# Reading an antibody interface with a bacterial response regulator

The target is a bacterial two-component system response regulator, possibly a single domain of it: MLARILIVEDHPDSREILRIQIERLGYGVIEARSGEEAIEKALAQNPDLIIMDLRLPGINGIEATVVLKQSSNTSHIPVIAHSASREENCKAEALKAGMVEFLPKPTPPKVFAEVLQRHLGMSTEGQYRRAGGN

The starting binder is an antibody Fv, with heavy (HC) and light (LC) variable domains: VH: EVQLVESGGGVVQPGGSLRLSCVASGFTVSENGMNWVRQAPGKGLEWVAFVLPGYNIKYYAESVRGRFTISRDDSKNTVFLQMDSLRPEDTAIYYCAKLVFVFPGLKLRLYFDHWGQGTLVTVSS VL: QSALTQPASVSGSPGQSITISCTGTTSDVGRDFGVSWYQQHPGKAPKAIIFDDSKRPSGISNRFSGSKFGNTASLTISGLQAEDEADYYCAAQPKLFTWLFGGGTKVTVL

Predicted structure:
């Protein structure tokens, strides 16, 4: 079974670009358009990793992450911040909320692939070895 | 056993300041949502302030924004409400309340599961 | 910020059922955040009796039930008892981390 990644992005064009990028890396994709929807889909579908835009309608990505860490069903899921915000304060705030990485917008596809592989390898499911690497 | 004990209420003139304290036992304030809710004499409940668990994001009712500050001291398991520029309409019993996060049907739901007995603040000339 | 609308008082005889309404808007009661209800006896702190429109916290009698239709939530107390005489408040969330209470309903047991 391939890892499934929840992408949380309110802008439809940006969300589609991110979905295609993640699918091309060989992962399944679950989409959410708000912080509330991200919580619901994380609880219902148990993704292996979450890419969370920090700026969302309703509750923001920091607030959504804090909520996810309150439930034993979702607290184990690595959350990667994905933000256009200035790095100094936003990165520190994201890591304090329990996010495992901060990716600025834009992030090059190779860096995205490396970060995803690092954190999927850190989860119980993500300890799978990649067989047949060329 | 969960307990919340408020203190620091008293009589103060308009424009004055007070700092309320809420000492918690039976749970960790930094791991839970902590709130202040007030009740003017003979009136209903009014939510005042909330601080997000494990993080320093704060929310305020519009009636107190810019005048009141909620905070935590994790080493003392204590929540505070700093009240500045007090007005007569701030006269109330101030309750400390613990907010619980529950997930019925895979949806986030919030409610105030434990309350202290309150501390009275009177703002009068 | 306006309080949610509740009747000022409701009364009933022991053993009867009473219902308290809580009316708001699509921007609070009508949102999918759930309505909660609190009981307050004179001189005491409030106590949660309903959350998520209809669910009871542990230890709350099944004589208390709740429902919500559109922008109106309802609390029903069946088998009314003397100790049910108290003030009752609904609460809704205009935003996920903000709260709006109703004006309160005094319940009198005749």
């Amino acid at each position: 079974m391939l890892a499934r990644i929840l992408i949380v992005e309110d802008h439809p064009d940006s969300r589609e670009i991110l979905r295609i990028q993640i699918e091309r890396l060989g992962y399944g994709v679950i989409e959410a358009r708000s912080g509330e929807e991200a919580i619901e889909k994380a609880l219902a579908q148990n993704p292996d990793l979450i890419i969370m835009d920090l700026r969302l309608p309703g509750i923001n990505g920091i607030e959504a992450t804090v909520v996810l860490k309150q439930s034993s069903n979702t607290s184990h899921i690595p959350v990667i911040a994905h933000s256009a915000s200035r790095e100094e304060n936003c990165k520190a705030e994201a890591l304090k909320a329990g996010m495992v990485e901060f990716l600025p917008k834009p992030t090059p596809p190779k860096v995205f692939a490396e970060v995803l592989q690092r954190h999927l390898g850190m989860s119980t499911e993500g300890q799978y070895r990649r067989a047949g690497g060329n | 056993e969960v307990q919340l004990v408020e203190s620091g209420g008293g009589v103060v003139q308009p424009g004055g300041s007070l700092r309320l304290s809420c000492v918690a036992s039976g749970f960790t304030v930094s791991e839970n949502g902590m709130n202040w809710v007030r009740q003017a004499p003979g009136k209903g409940l009014e939510w005042v302030a909330f601080v997000l668990p494990g993080y320093n994001i704060k929310y305020y009712a519009e009636s107190v924004r810019g005048r009141f500050t909620i905070s935590r001291d994790d080493s003392k398991n204590t929540v505070f409400l700093q009240m500045d520029s007090l007005r007569p309409e701030d006269t109330a019993i101030y309750y400390c309340a613990k907010l619980v996060f529950v997930f019925p049907g895979l949806k986030l739901r919030l409610y105030f599961d434990h309350w202290g007995q309150g501390t009275l603040v009177t703002v009068s000339s | 910020q306006s309080a949610l609308t509740q009747p000022a008082s409701v009364s009933g005889s022991p053993g009867q059922s009473i219902t308290i309404s809580c009316t708001g808007t699509t921007s609070d009661v009508g949102r999918d955040f759930g309505v909660s209800w609190y009981q307050q006896h004179p001189g005491k702190a409030p106590k949660a009796i309903i959350f998520d429109d209809s669910k009871r916290p542990s230890g709350i009698s099944n004589r208390f039930s709740g429902s919500k239709f559109g922008n109106t939530a309802s609390l029903t107390i069946s088998g009314l008892q003397a100790e049910d005489e108290a003030d009752y408040y609904c609460a809704a969330q205009p935003k996920l981390f903000t709260w709006l209470f109703g004006g309160g309903t005094k319940v009198t047991v005749l």

Numbering is sequential along each chain and follows no antibody convention. Binder residues are marked HC or LC, and all others belong to the target. Every structure here is a model, and every effect on binding is computed rather than measured.

The site is mostly helical. HC loop CDR-H2 lies against Ile62, Glu63, Val66 and Gln70 and reaches Glu93, Lys96 and Ala97. CDR-H3 covers the area around Leu43, Val67, Gln70 and Ser71, while LC loop CDR-L3 meets Ile59 and Glu63. Each round is compared with the reference, the best design so far.

## Round 1: HC proline 53 to glycine

HC Pro53, in CDR-H2, rests against Val66 and Gln70. Say we put glycine there: gain, loss, or no real change in predicted binding?

Result: Loss. The glycine cannot be placed reliably, so its contacts are unknown. Removing the proline ring probably costs both packing surface and loop rigidity.

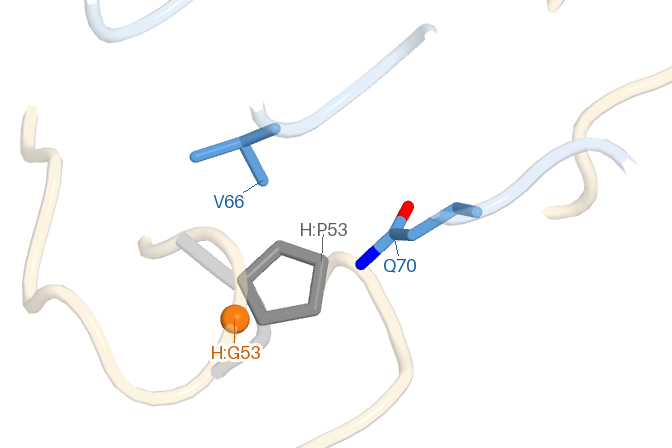
HC proline 53 (gray) to glycine (orange), with target Val66 and Gln70 in blue. These views use one predicted model apiece and draw its polar contacts as dashes; the text goes by what most predictions agree on, which may be fewer bonds.

## Round 2: HC phenylalanine 103 to threonine

HC Phe103, in CDR-H3, touches Leu43, Val67 and Ser71. Does a threonine variant gain or lose predicted affinity?

Result: Neither; predicted affinity is conserved, and the reference stands. Threonine keeps only Leu43, and HC Phe101 leaves Gln70. New contacts may compensate: HC Ile57 with Glu63, HC Leu108 with Ile39, and LC Phe33 with Glu36.

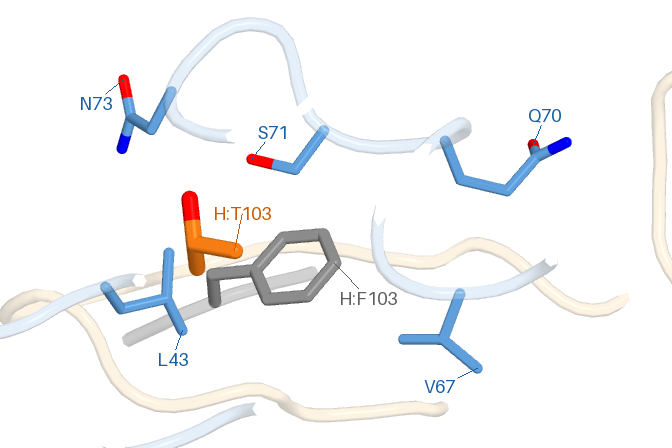
HC phenylalanine 103 to threonine, with target Leu43, Val67, Gln70 and Ser71.

## Round 3: LC phenylalanine 33 to tyrosine

LC Phe33, in CDR-L1, only grazes Glu36. Would you expect tyrosine to hold the target more firmly?

Result: Yes, more firmly in the prediction, and this becomes the reference. Tyrosine also just grazes Glu36, so the contacts do not explain the gain. A more polar side chain may suit this acidic neighbor.

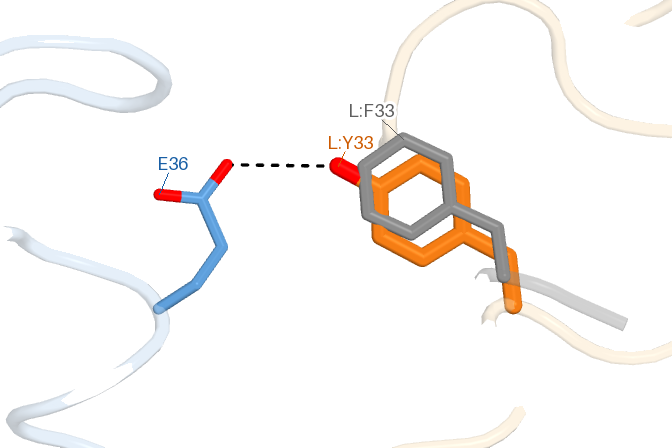
LC phenylalanine 33 to tyrosine, with target Glu36.

## Round 4: HC tyrosine 55 to valine

In the reference, HC Tyr55 of CDR-H2 leans on Glu93 and Lys96. Say we engineer in valine: gain, loss, or no real change?

Result: A large predicted gain, and valine is carried forward. It keeps both contacts and adds Val66 and Ala97. Backbone hydrogen bonds also appear between HC Glu31 and Gln70 and between HC Asn56 and Glu93. A compact hydrophobic group probably fits between these helices better than a bulky ring, letting the loop settle.

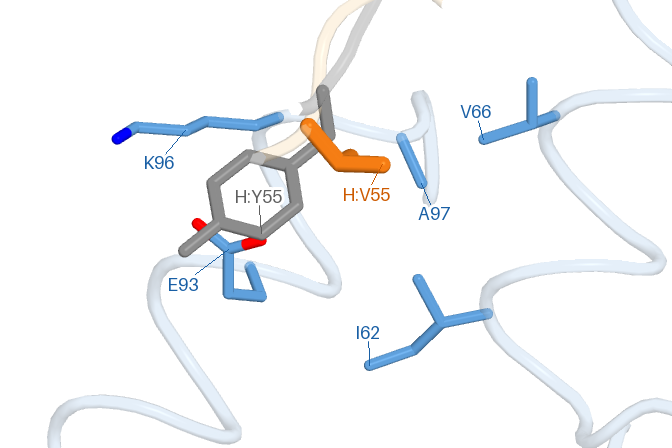
HC tyrosine 55 to valine, with target Ile62, Val66, Glu93, Lys96 and Ala97.

## Round 5: HC isoleucine 57 to serine

HC Ile57, also in CDR-H2, contacts Ile62 and Glu63. Does the serine variant gain or lose affinity against the reference?

Result: It gains predicted affinity and becomes the reference. Serine stays against Glu63 and hydrogen-bonds to it, suggesting that a hydroxyl suits this carboxylate better than a hydrocarbon does.

Other contacts shift too. HC Val55 picks up Ile62, HC Tyr59 settles against Glu63, and HC Leu106 trades Leu43 for Asn73. HC Glu31 loses its bond to Gln70, and LC Phe97 leaves Glu63.

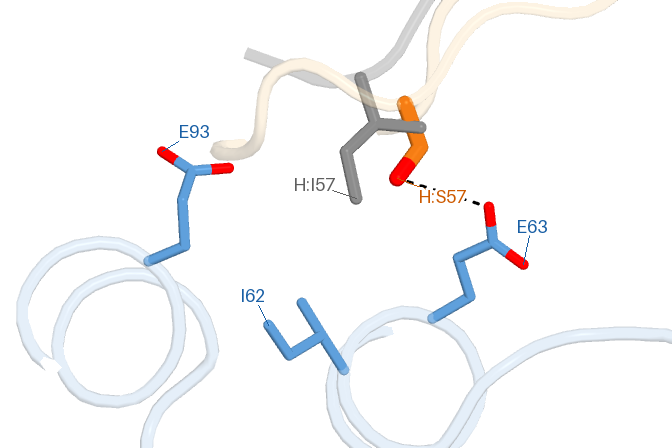
HC isoleucine 57 to serine, with target Ile62, Glu63 and Glu93.

## Round 6: HC valine 55 to lysine

HC Val55 now sits among Ile62, Val66, Lys96 and Ala97. Does lysine leave the target bound more firmly?

Result: No, far less firmly by prediction, so valine stays. Lysine touches only Val66 and Glu93, HC Asn56 loses its backbone bond to Glu93, and HC Phe103 comes off Val67. Like tyrosine, lysine seems too large here, and it also brings charge into a partly hydrophobic spot beside Lys96.

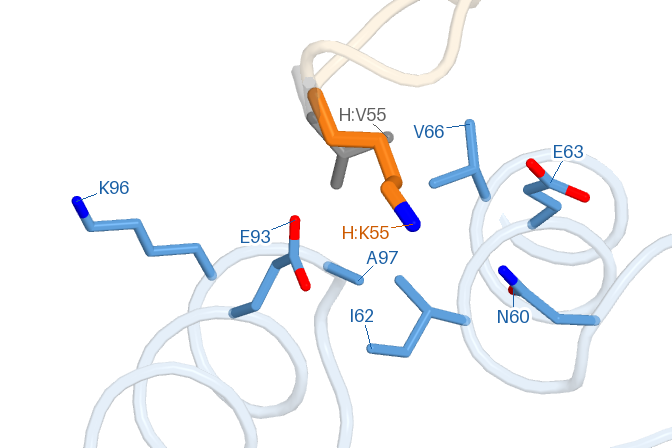
HC valine 55 to lysine, with target Ile62, Val66, Glu93, Lys96 and Ala97.

## Round 7: HC lysine 107 to valine

HC Lys107, in CDR-H3, merely brushes Leu43. Say we substitute valine: gain, loss, or no real change?

Result: No real change in predicted binding, and lysine stays. Valine is just as marginal against Leu43, probably too peripheral for its hydrophobicity to count.

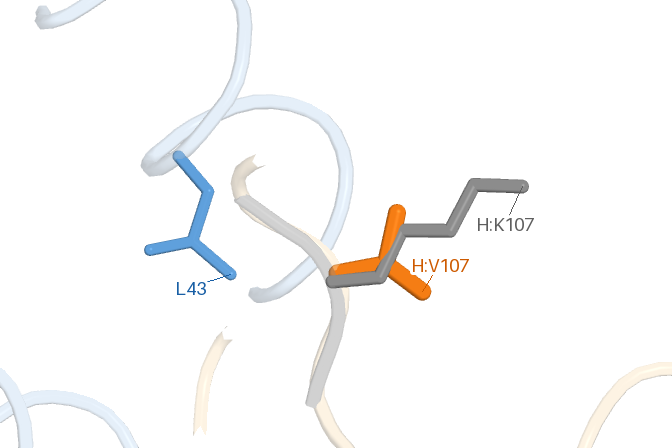
HC lysine 107 to valine, with target Leu43.

## Round 8: HC leucine 106 to methionine

HC Leu106, in CDR-H3, lies against Asn73 in a target loop. Does methionine raise or lower affinity?

Result: Neither; computed affinity holds, and leucine stays. Methionine keeps Asn73 and also reaches Leu43. The cost of ordering a more flexible side chain may offset the extra contact.

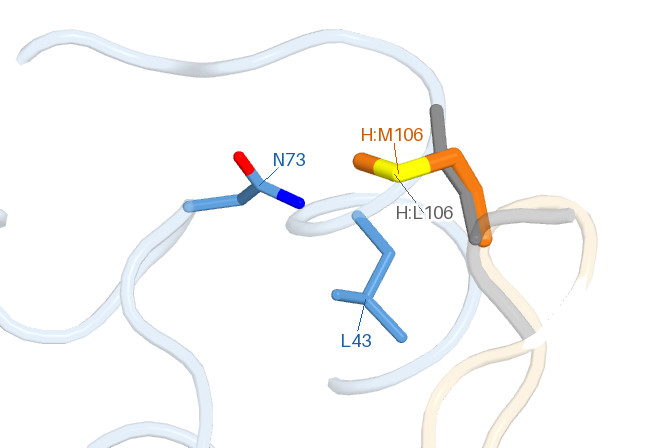
HC leucine 106 to methionine, with target Leu43 and Asn73.

## Round 9: HC phenylalanine 101 to glutamate

HC Phe101, in CDR-H3, rests on Gln70. Do you think glutamate leaves the target more firmly held?

Result: No, the predicted hold is far weaker. The model gives glutamate no dependable position. Plausibly, the mutation removes a broad packing surface and introduces a charge that is costly to shield from water.

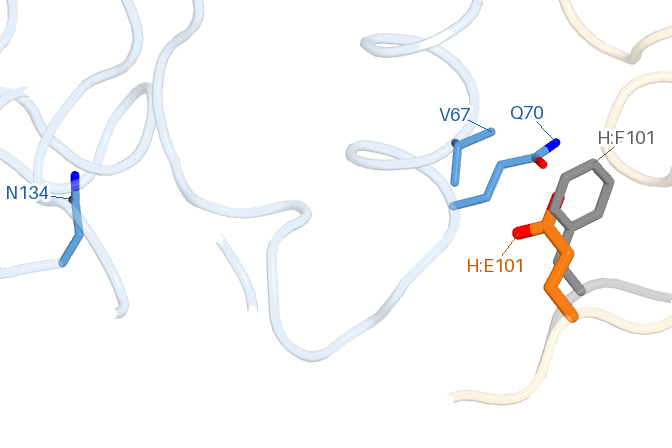
HC phenylalanine 101 to glutamate, with target Val67 and Gln70.

## Round 10: HC asparagine 56 to histidine

HC Asn56, in CDR-H2, makes a backbone hydrogen bond to Glu93. Say we install histidine: gain, loss, or no real change?

Result: No real change is predicted, and asparagine stays. Histidine keeps the bond, which makes sense for an interaction that uses the main chain.

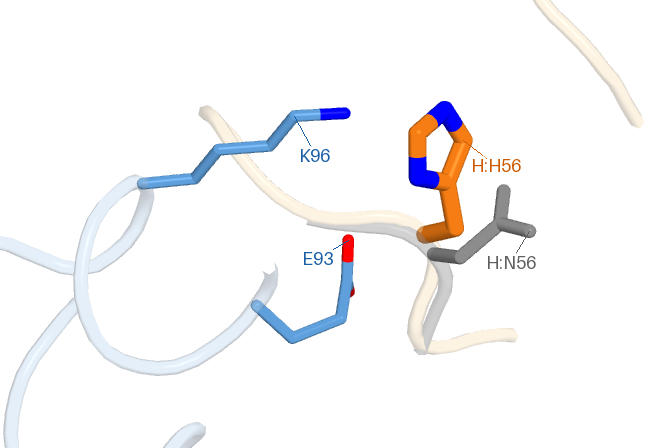
HC asparagine 56 to histidine, with target Glu93 and Lys96.

## Round 11: LC proline 57 to phenylalanine

LC Pro57, in CDR-L2, has no consistent contact with the target. Does the phenylalanine variant gain or lose affinity?

Result: Neither; modelled affinity is conserved, and proline stays. The larger ring finds no lasting contact either, presumably because it lies outside the interface.

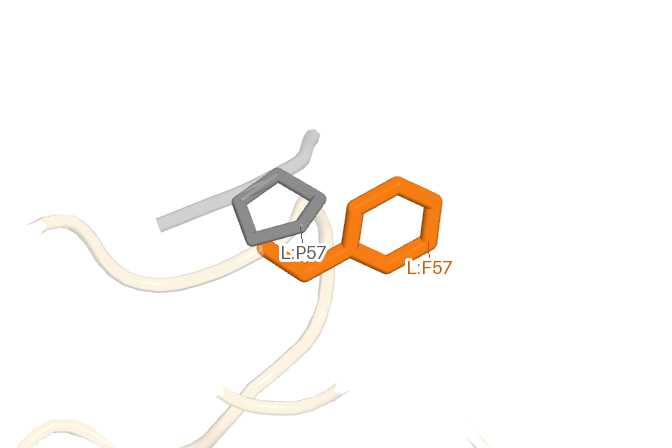
LC proline 57 to phenylalanine, with no target residue near enough to draw.

## Round 12: HC lysine 107 to arginine

Return to HC Lys107 and its glancing contact with Leu43. Would arginine secure the target more firmly?

Result: No, about as firmly in the prediction, so the reference stands. Arginine also only skims Leu43. With lysine, valine and arginine faring alike, this side chain appears to contribute little.

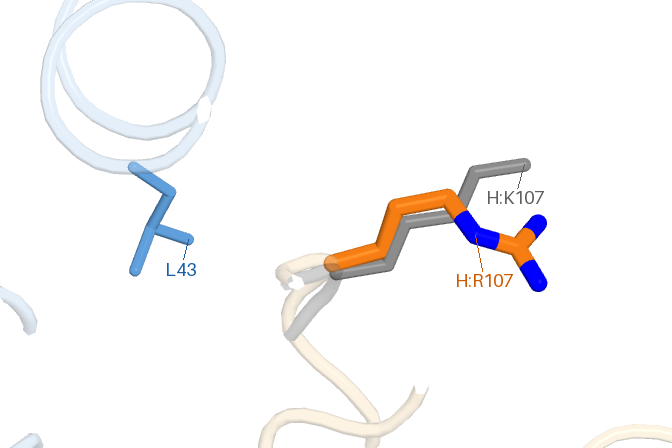
HC lysine 107 to arginine, with target Leu43.

## Round 13: LC phenylalanine 97 to arginine

LC Phe97, in CDR-L3, now nestles against Ile59 and Val67. Say we introduce arginine: gain, loss, or no real change?

Result: A large predicted loss. Where the arginine sits is uncertain, but two hydrocarbon side chains would offer its charge nothing in exchange for lost water.

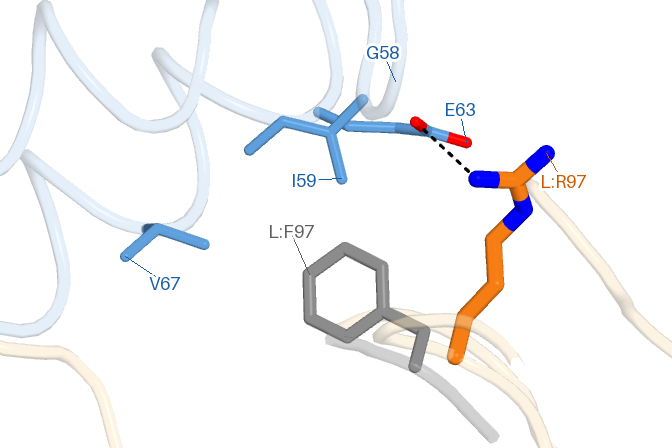
LC phenylalanine 97 to arginine, with target Ile59, Glu63 and Val67.

## Round 14: LC phenylalanine 97 to methionine

The reference still has LC Phe97 against Ile59 and Val67. Does a methionine variant gain or lose affinity?

Result: Neither; predicted affinity is maintained, and phenylalanine stays. Methionine touches Ile59 but not Val67. Set beside arginine, this suggests that hydrophobic character matters more here than an aromatic ring.

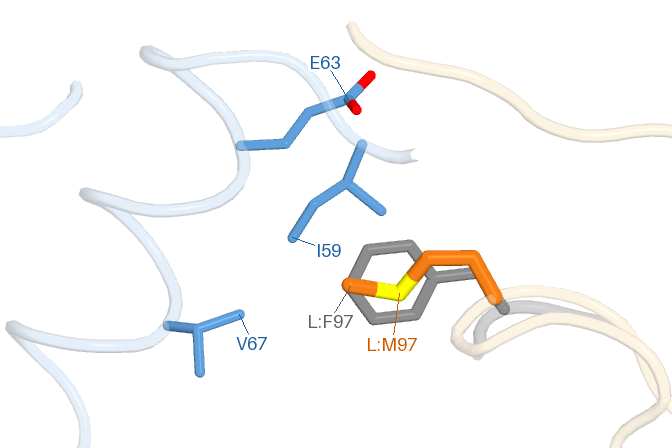
LC phenylalanine 97 to methionine, with target Ile59, Glu63 and Val67.

## Round 15: LC tyrosine 33 to arginine

LC Tyr33 scarcely reaches Glu36. In your view, does arginine leave the target bound more firmly?

Result: No, about as firmly by computation, and tyrosine stays. Arginine forms a salt bridge with Glu36, but such pairs often repay little more than the cost of shedding water. Either polar residue seems acceptable here.

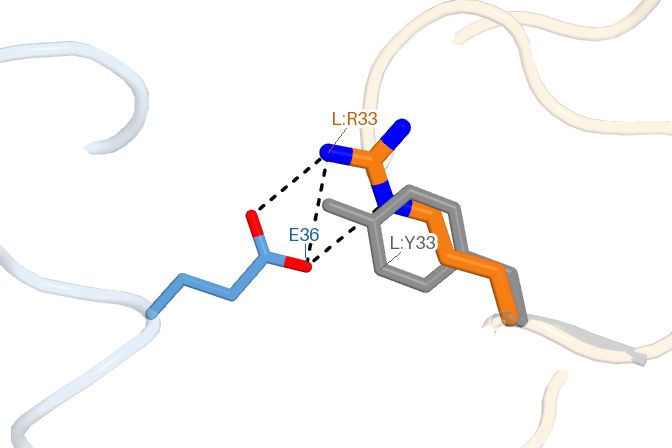
LC tyrosine 33 to arginine, with target Glu36.

## Round 16: LC leucine 96 to isoleucine

LC Leu96, in CDR-L3, contacts Glu36 and Ile59. Say we swap in isoleucine: gain, loss, or no real change?

Result: No real change in expected binding, and leucine stays. Isoleucine gives up Glu36 but keeps Ile59, likely the more useful partner for a hydrophobic side chain.

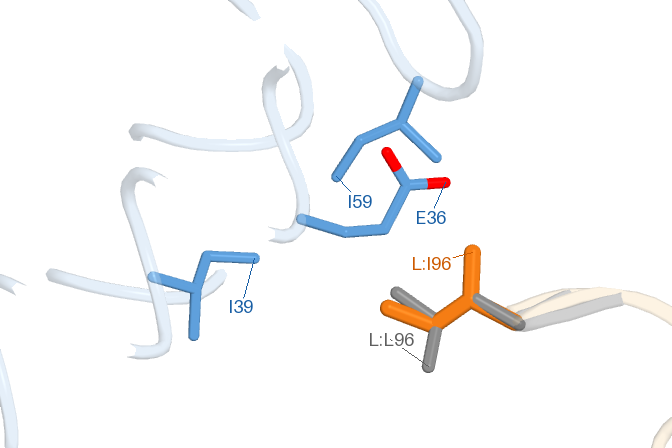
LC leucine 96 to isoleucine, with target Glu36, Ile39 and Ile59.

## The overall design and the target's preferences

The best design of the series is: VH: EVQLVESGGGVVQPGGSLRLSCVASGFTVSENGMNWVRQAPGKGLEWVAFVLPGVNSKYYAESVRGRFTISRDDSKNTVFLQMDSLRPEDTAIYYCAKLVFVFPGLKLRLYFDHWGQGTLVTVSS VL: QSALTQPASVSGSPGQSITISCTGTTSDVGRDYGVSWYQQHPGKAPKAIIFDDSKRPSGISNRFSGSKFGNTASLTISGLQAEDEADYYCAAQPKLFTWLFGGGTKVTVL

It carries LC phenylalanine 33 to tyrosine, HC tyrosine 55 to valine and HC isoleucine 57 to serine. It is predicted to bind far better than the start, and its interface is modelled with confidence.

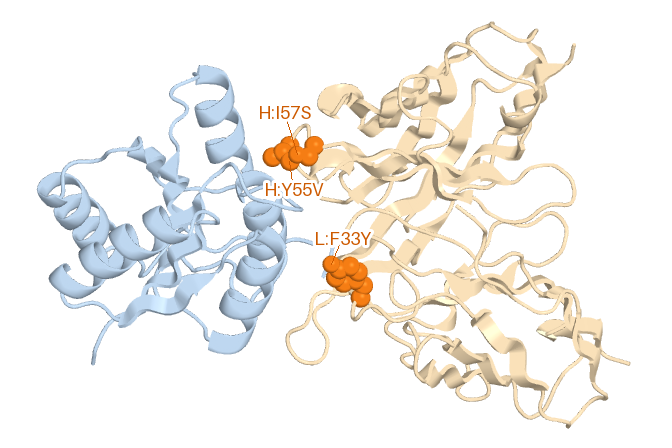
The final complex, with the target pale blue, the binder pale orange and the side chains that differ from the start as orange spheres.

In CDR-H2, the predictions favor a compact hydrophobic residue at HC 55, facing Ile62, Val66, Lys96 and Ala97, and proline at HC 53 against Val66. They favor a small hydrogen-bond donor at HC 57, which joins HC Tyr59 in engaging Glu63.

Elsewhere they favor phenylalanine at HC 101 against Gln70, a hydrophobic side chain at LC 97 against Ile59, and a polar one at LC 33 near Glu36. HC Leu52, HC Tyr59 and HC Leu108 also line the interface, though no mutation tests them. HC 56, 103, 106 and 107 and LC 57 and 96 tolerate the replacements tried, without predicted benefit.

The predictions argue against bulk at HC 55 and glycine at HC 53. Above all, they disfavor the charged replacements tried at HC 55, HC 101 and LC 97, where this target appears to want hydrophobic packing.